The target is an S-adenosyl-L-methionine methyltransferase from Pseudomonadota, and the binder is a 63-residue minibinder.

Target sequence: MSRLDSSIRRLQAQRGCLDWACEAIAGIPGIVIELGLGNGRTYDHLRERFGAGREIYAFDRRLAAHPACVPPADRLLLGELREILPRFAGGPVALAHADLGSGDGLESAALARWLGPALAPLMARGGIALSDQALADPRLSPLALPATVPDGRYFAYRRV

Starting binder sequence: MRRYFDDDDDFDFDRDEVLKNGPKYIPMLRRLLRQIKDPANKRQAREYLRRYLRAYRRALARR

Predicted structure:
Amino acid sequence: MSRLDSSIRRLQAQRGCLDWACEAIAGIPGIVIELGLGNGRTYDHLRERFGAGREIYAFDRRLAAHPACVPPADRLLLGELREILPRFAGGPVALAHADLGSGDGLESAALARWLGPALAPLMARGGIALSDQALADPRLSPLALPATVPDGRYFAYRRV
Amino acid sequence: MRRYFDDDDDFDFDRDEVLKNGPKYIPMLRRLLRQIKDPANKRQAREYLRRYLRAYRRALARR
């Protein structure tokens, strides 16, 4: 598999999960949070899908997004996720999308283990959490993703 | 968070895009810088803007 093919598969899976989640939260009150802005591709997609219908807050350590994907200042939270997420008061959260991959599988997994318990209290009942790493919290019940998403690539949870 | 499993890492600004869109993005980035309150985050935004302005000026010079 070429590096180009790998990138295309990853992006297709991300888009499929996000599109599914946007529909799955219909009728659930709340905002959207993007945990891991990165270059801004998934944030930009979510902004297009939701338009004025939902506020989207983006979290990252660094501002490295393409200029077209830079959120407004009052929707951009820069800092360590462990420090800024617990202080966030903008909920309830209808959709959380976490892109925690770092190329260091152990670091990403440790952050994901912390994230489940930190995220669940912010989420509206019936809301959706999507993550590229498995999350663990009793309030986050696993959901099946669309058949077009490879097993183990992404994880989805409903806030119960 | 900068280290994704994504094979693309776009930290450099594209010259053609910067030339085309600079007049649009520069005011937006200046507004962002004014609105950020936290000093460390404000320094990040300032450095981002400086990098973008440098790319824009370089693109203009080669026109």

Every structure and every outcome described here comes from computation; none has been tested in the laboratory.

The first mutant carries a single mutation, E17D, at the start of the binder's helix 2. It is a better predicted binder than the starting design and becomes the current lead. Glu17 both hydrogen-bonds to the target's His66 and rests against it. Asp17 keeps the hydrogen bond with a side chain one carbon shorter. Nearby, the binder's Tyr25 now also touches His66, and its Met28 reaches the target's Pro67. The shorter acid may simply fit this spot more neatly while keeping its charge.

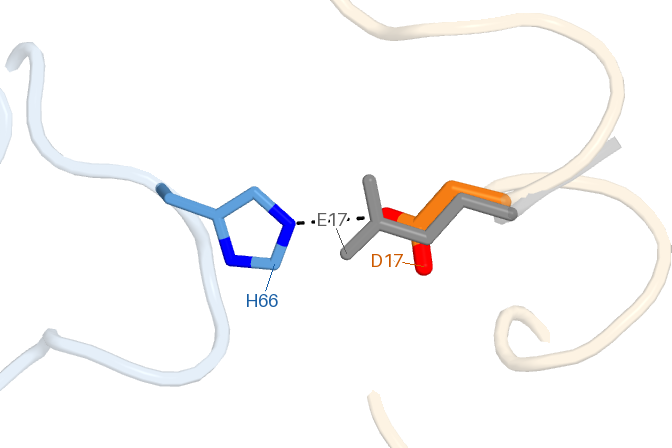
E17D beside the target's His66, with the old side chain in gray, the new one in orange and the target in blue. In every panel, a dashed line is a polar contact in that particular model; some don't hold up in repeat predictions, and the text doesn't count them.

The next mutant combines D17W and L32V, both on helix 2. Its predicted affinity is lower, so the current lead stays. Trp17 leans on the target's His66 but no longer hydrogen-bonds to it, while Val32 keeps Leu32's contact with the target's Ala73. The binder shifts, gaining contacts with the target's Val70 and Leu78 but losing the one between its own Phe13 and the target's Pro67. Losing the acid's polar interaction with His66 is a plausible reason, though the two mutations were not separated.

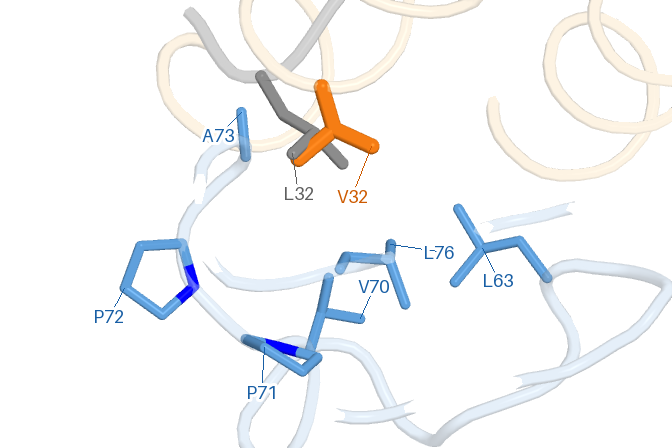
L32V, shown with the target's Leu63, Val70, Pro71, Pro72, Ala73 and Leu76.

Another mutant brings together F5Y in helix 1, D9T in the loop after it and Y25H in helix 2. The combination is predicted to be damaging, and the lead is unchanged. Asp9 forms a salt bridge with the target's Arg41, whereas Thr9 only grazes the target's Asn39. Tyr25 lies across the target's His66, Pro67 and Ala68; His25 keeps only Pro67. Tyr5 still touches the target's Gly38 but loses Arg62. Threonine has no charge to offer Arg41, which may account for part of the loss.

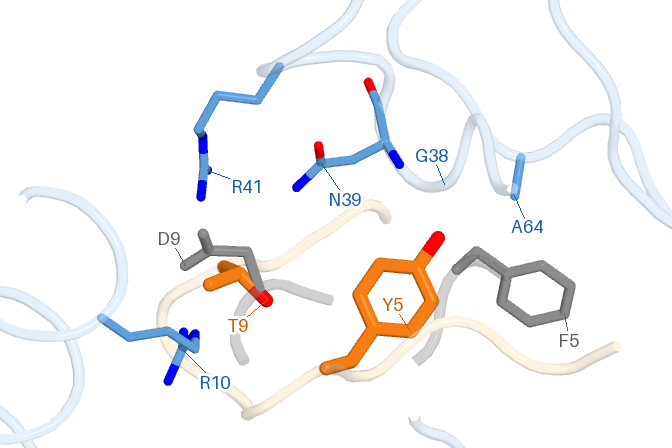
F5Y and D9T, with the target's Arg10, Gly38, Asn39, Arg41 and Ala64.

M28K, in helix 2, is paired with N41A, in helix 3. This mutant is a better predicted binder and replaces the current lead. Met28 touches the target's Pro67. Lys28 instead hydrogen-bonds to the backbone of the target's Pro67 and Val70 and lies against Val70. At position 41, Asn hydrogen-bonds to the backbone of the target's Leu78 and sits against that residue; Ala keeps only the nonpolar contact. Lysine's ability to hydrogen-bond to exposed backbone may help here, but the pair was tested together, so neither mutation can claim the gain.

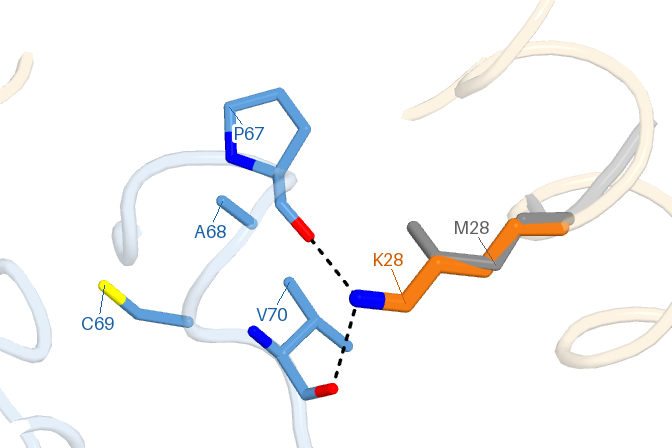
M28K near the target's Pro67, Ala68, Cys69 and Val70.

R31K is tested alone, on helix 2. It is predicted to be tolerated, with no real change in affinity, and the current lead is kept. Neither Arg31 nor Lys31 has a lasting contact with the target, although the binder's placement moves a little. The swap also preserves the positive charge, so a neutral result is unsurprising.

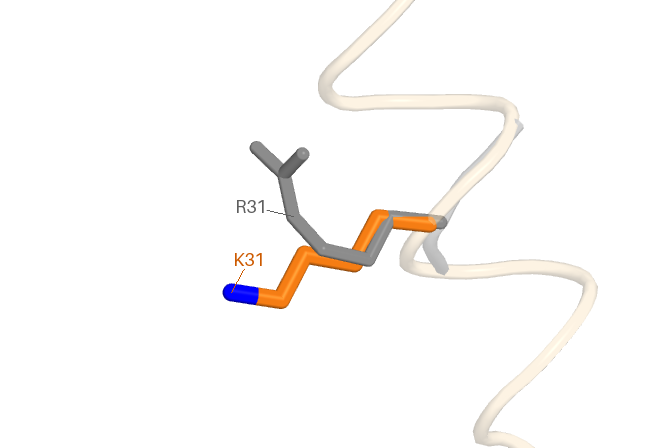
R31K on the binder's helix 2, where no target residue is close enough to be drawn.

Q35W, also alone, sits near the end of helix 2. Predicted affinity stays about the same, so the lead does not change. Both Gln35 and the much larger Trp35 make only marginal contact with the target's Ala73. As the binder shifts, its Lys28 picks up a hydrogen bond to the backbone of the target's Ala68, and its Ile36 meets Ala73. The extra aromatic surface probably adds little because so little of it meets the target.

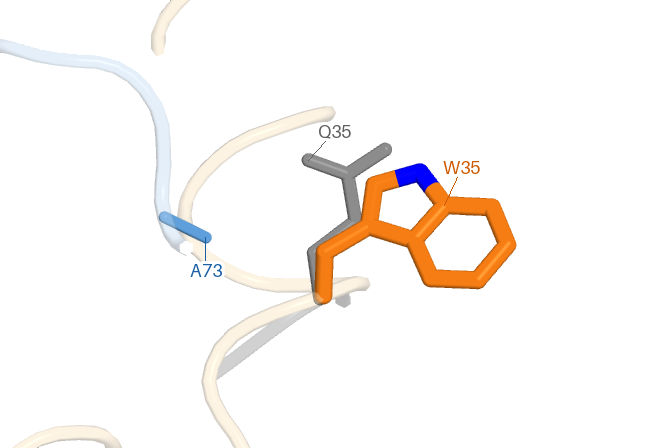
Q35W beside the target's Ala73.

The following mutant joins D17E, which restores the original residue in helix 2, with A41D in helix 3. A large loss in affinity is predicted, and the current lead remains. The model no longer places this binder reliably, so its new contacts cannot be read. In the lead, Asp17 hydrogen-bonds to the target's His66 and Ala41 rests against the target's Leu78. Since Glu17 was accommodated in the starting design, the likelier problem is a charged aspartate facing nonpolar Leu78, but the mutations were not tested apart.

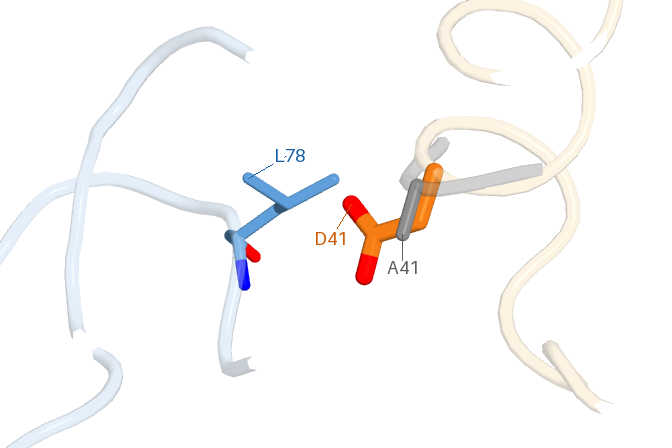
A41D next to the target's Leu78.

Three mutations come together next: F5Y in helix 1, F11P in the loop that follows, and Q35E in helix 2. The trio is predicted to be advantageous, and this mutant becomes the current lead. Pro11 touches the target's Ala64, where Phe11 had no lasting contact. Tyr5 grazes the target's Ser102 instead of Gly101, and Glu35 stays at the margin of Ala73, as Gln35 did. The new nonpolar contact at position 11 may contribute, but the contacts explain the gain only in part and do not divide it among the three.

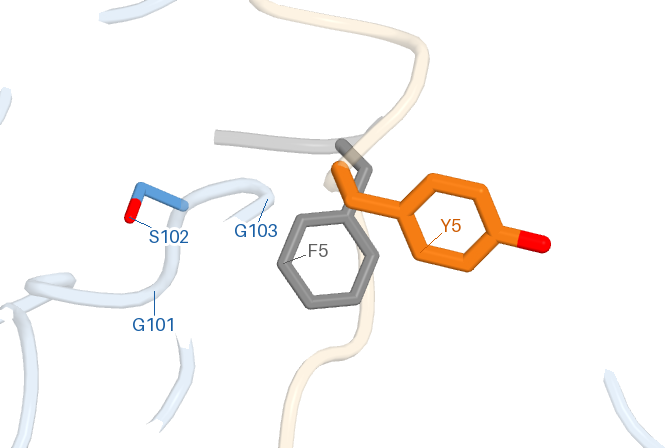
F5Y near the target's Gly101, Ser102 and Gly103.

R3D in helix 1 is then combined with A41I in helix 3. This is a poorer predicted binder, and the lead holds. Arg3 forms a salt bridge with the target's Asp99; Asp3, with its charge reversed, forms one with the target's Arg61 instead. Ile41 reaches the target's Leu77 as well as Leu78. Meanwhile, the binder's Lys28 loses its contact and hydrogen bond with the target's Val70. One salt bridge has replaced another and nonpolar contact has grown, so the contacts give no clear reason for the loss.

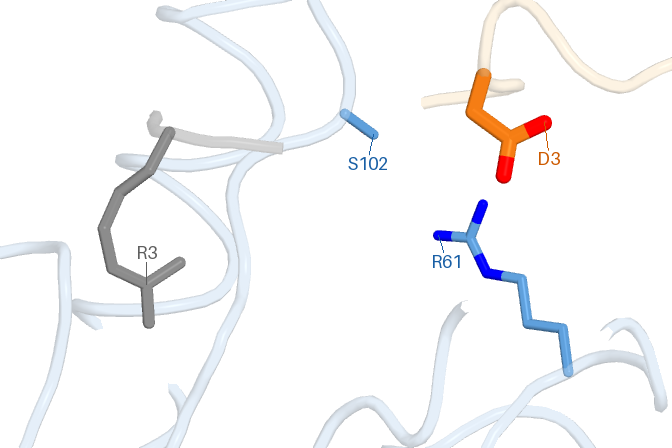
R3D, with the target's Arg61 and Ser102.

R2N, near the start of the chain, is paired with D10T in the first loop. Predicted affinity is essentially unchanged, and the current lead carries on. Arg2 has no lasting contact, whereas Asn2 touches the target's Leu37, Thr42 and Asp99 and hydrogen-bonds to Thr42 and to the backbone of Gly40. Asp10 had only grazed the target's Arg62, and Thr10 touches nothing consistently. Why so many new contacts bring no predicted gain is not clear from the model.

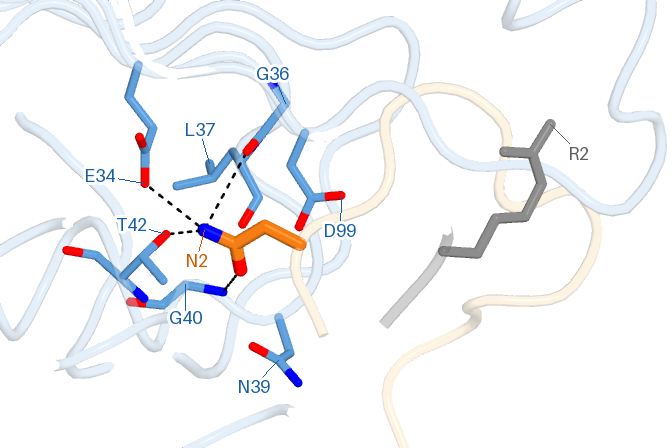
R2N among the target's Glu34, Gly36, Leu37, Asn39, Gly40, Thr42 and Asp99.

Y4F in helix 1, D17H in helix 2 and Y48D in helix 3 form the next mutant. Together they are expected to reduce affinity severely, so the lead is retained. The binder settles in a different position. Phe4 meets the target's Arg41, and His17 gives up the hydrogen bond to His66 and touches Val70. Tyr48 had rested on the target's Leu63 and hydrogen-bonded to the backbone of Ala65; Asp48 forms a salt bridge with Arg62 instead. That new charge pair may not make up for the lost aromatic surface, though the other two mutations could also matter.

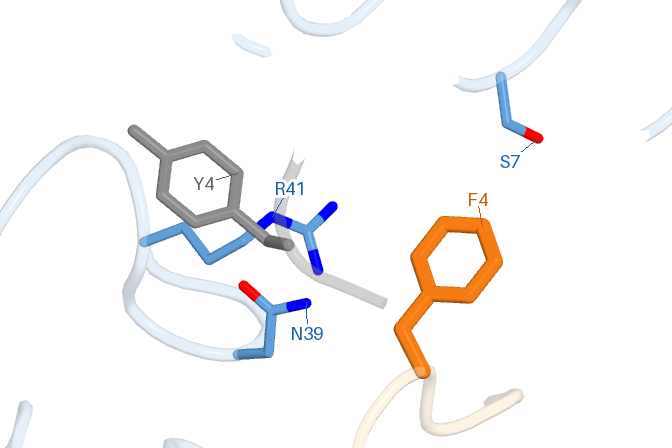
Y4F, shown with the target's Ser7, Asn39 and Arg41.

D7L in helix 1 and K28Y in helix 2 are tried together. The pair is predicted to be tolerated, leaving affinity level and the lead in place. Position 7 has no lasting contact with either residue. Lys28 hydrogen-bonds to the backbone of the target's Pro67, Ala68 and Val70; Tyr28 does so with Val70 and Pro71, and both side chains lie against Val70. Tyrosine can also combine polar and nonpolar contact, which may be why the exchange costs little.

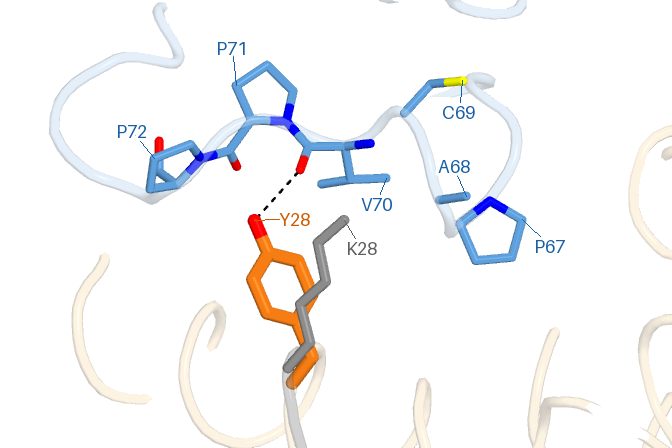
K28Y around the target's Pro67, Ala68, Cys69, Val70, Pro71 and Pro72.

P11E in the first loop accompanies Y48Q in helix 3. The prediction is a large loss, and the current lead survives. Glu11 drops Pro11's contact with the target's Ala64. Gln48 still touches Leu63, adds Ala64 and keeps the hydrogen bond to the backbone of Ala65. Elsewhere, the binder's Lys28 loses Val70, and its Gln44 loses a hydrogen bond to the backbone of Arg61. Glutamine preserves the polar contact but not tyrosine's aromatic ring, a possible factor that this paired test cannot isolate.

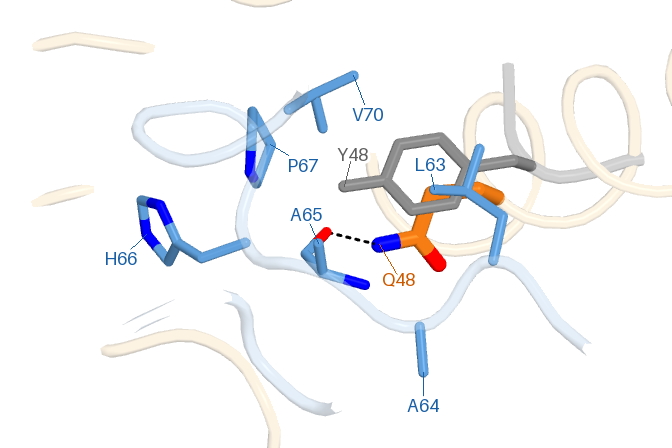
Y48Q near the target's Leu63, Ala64, Ala65, His66, Pro67 and Val70.

The next pairing is R2K at the start of the chain and L32M in helix 2. It has lower predicted affinity, and the lead stands. Lys2 touches the target's Gly38, where Arg2 had nothing lasting. Met32 keeps Leu32's contacts with Val70 and Ala73 and adds Leu63, while the binder's Lys28 moves off Val70. Methionine is longer and more flexible than leucine and may fit less well here, but the contacts do not settle the matter.

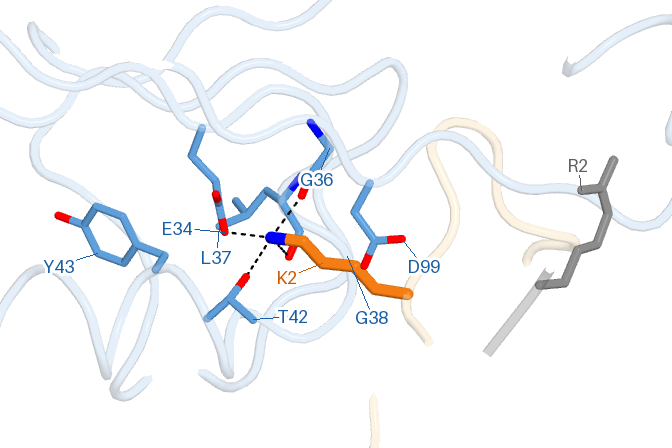
R2K by the target's Glu34, Gly36, Leu37, Gly38, Thr42, Tyr43 and Asp99.

D10N in the first loop, K28L in helix 2 and I36L just after that helix are combined. Predicted affinity shows no meaningful change, so the current lead is kept. Leu28 cannot make Lys28's side-chain hydrogen bonds and has no lasting contact with the target. Asn10 loses Asp10's marginal contact with Arg62, Leu36 still touches Ala73, and the binder's Pro11 leaves Ala64. The contacts lost would suggest a penalty, but none is predicted, and the model does not show what compensates.

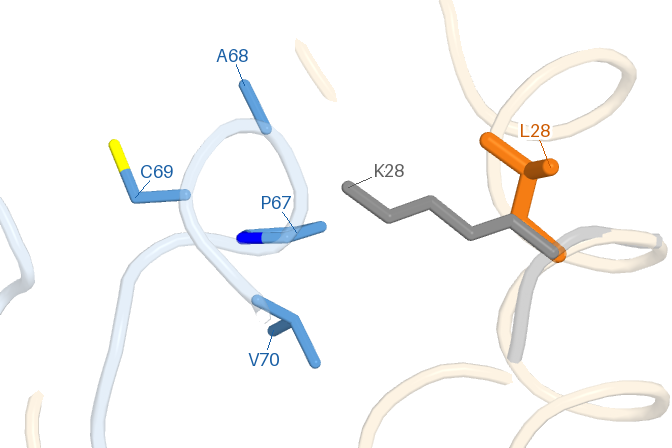
K28L beside the target's Pro67, Ala68, Cys69 and Val70.

L32V in helix 2 is now paired with A45V in helix 3. The mutant is a better predicted binder and takes over as the current lead. Val32 keeps the target's Ala73 but gives up Leu32's contact with Val70, which the binder's Leu29 and Tyr48 now touch. Val45 grazes the target's Leu63, Leu76 and Leu78, where Ala45 reached only Leu63. A slightly larger nonpolar side chain at 45 suits these leucines and may help, but the credit belongs to the pair.

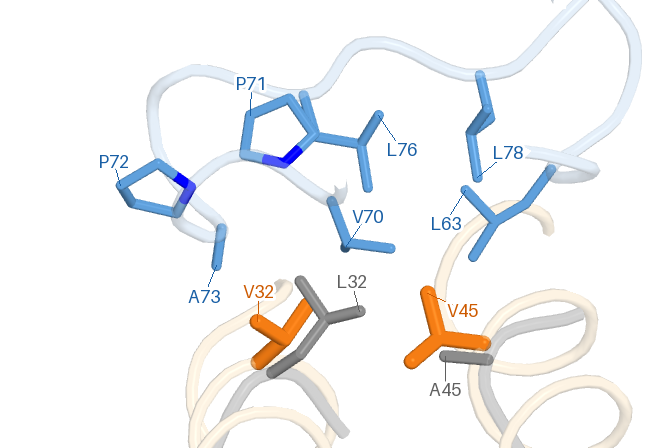
L32V and A45V among the target's Leu63, Val70, Pro71, Pro72, Ala73, Leu76 and Leu78.

That last mutant is the overall best, with a large predicted gain over the starting design. It carries F5Y, F11P, E17D, M28K, L32V, Q35E, N41A and A45V.

Final binder sequence: MRRYYDDDDDPDFDRDDVLKNGPKYIPKLRRVLREIKDPAAKRQVREYLRRYLRAYRRALARR

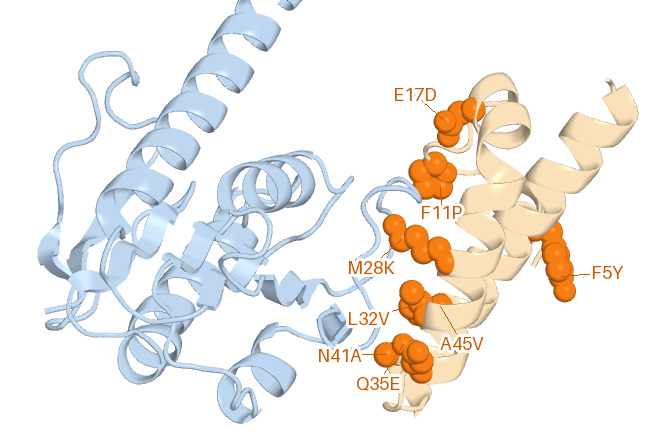
The whole final complex, with the target in pale blue, the binder in pale orange and the side chains that differ from the start as orange spheres.

What the predictions favor is a binder that follows the target's loop from Arg61 to Ala73 and the neighboring strand residues Leu76 and Leu78, mostly through helices 2 and 3. Position 17 wants a short acid for His66: aspartate beats glutamate in a direct test, and mutants with tryptophan or histidine there do worse, though always alongside other changes. Tyrosine looks best kept at 48, since both mutants that replace it lose heavily, and at 25, where the one mutant with histidine also loses; neither position was tested alone.

Facing Leu78, position 41 seems to want a small, nonpolar alanine. The mutants with isoleucine and especially aspartate fare worse, again in combinations. Valine at 32 appears in both a losing and a winning pair, so its value depends on its partners or remains hidden by them. Proline at 11 and valine at 45 belong to favorable combinations, but neither is proven alone. Position 28 is more forgiving: lysine arrives with a gain, yet mutants with tyrosine or leucine hold level.

The main things to avoid are losing the acid at 17, putting a charge against Leu78 and giving up the tyrosine at 48. It is also unwise to judge a mutation by its new contacts alone, because several mutants gain contacts without any predicted gain in affinity.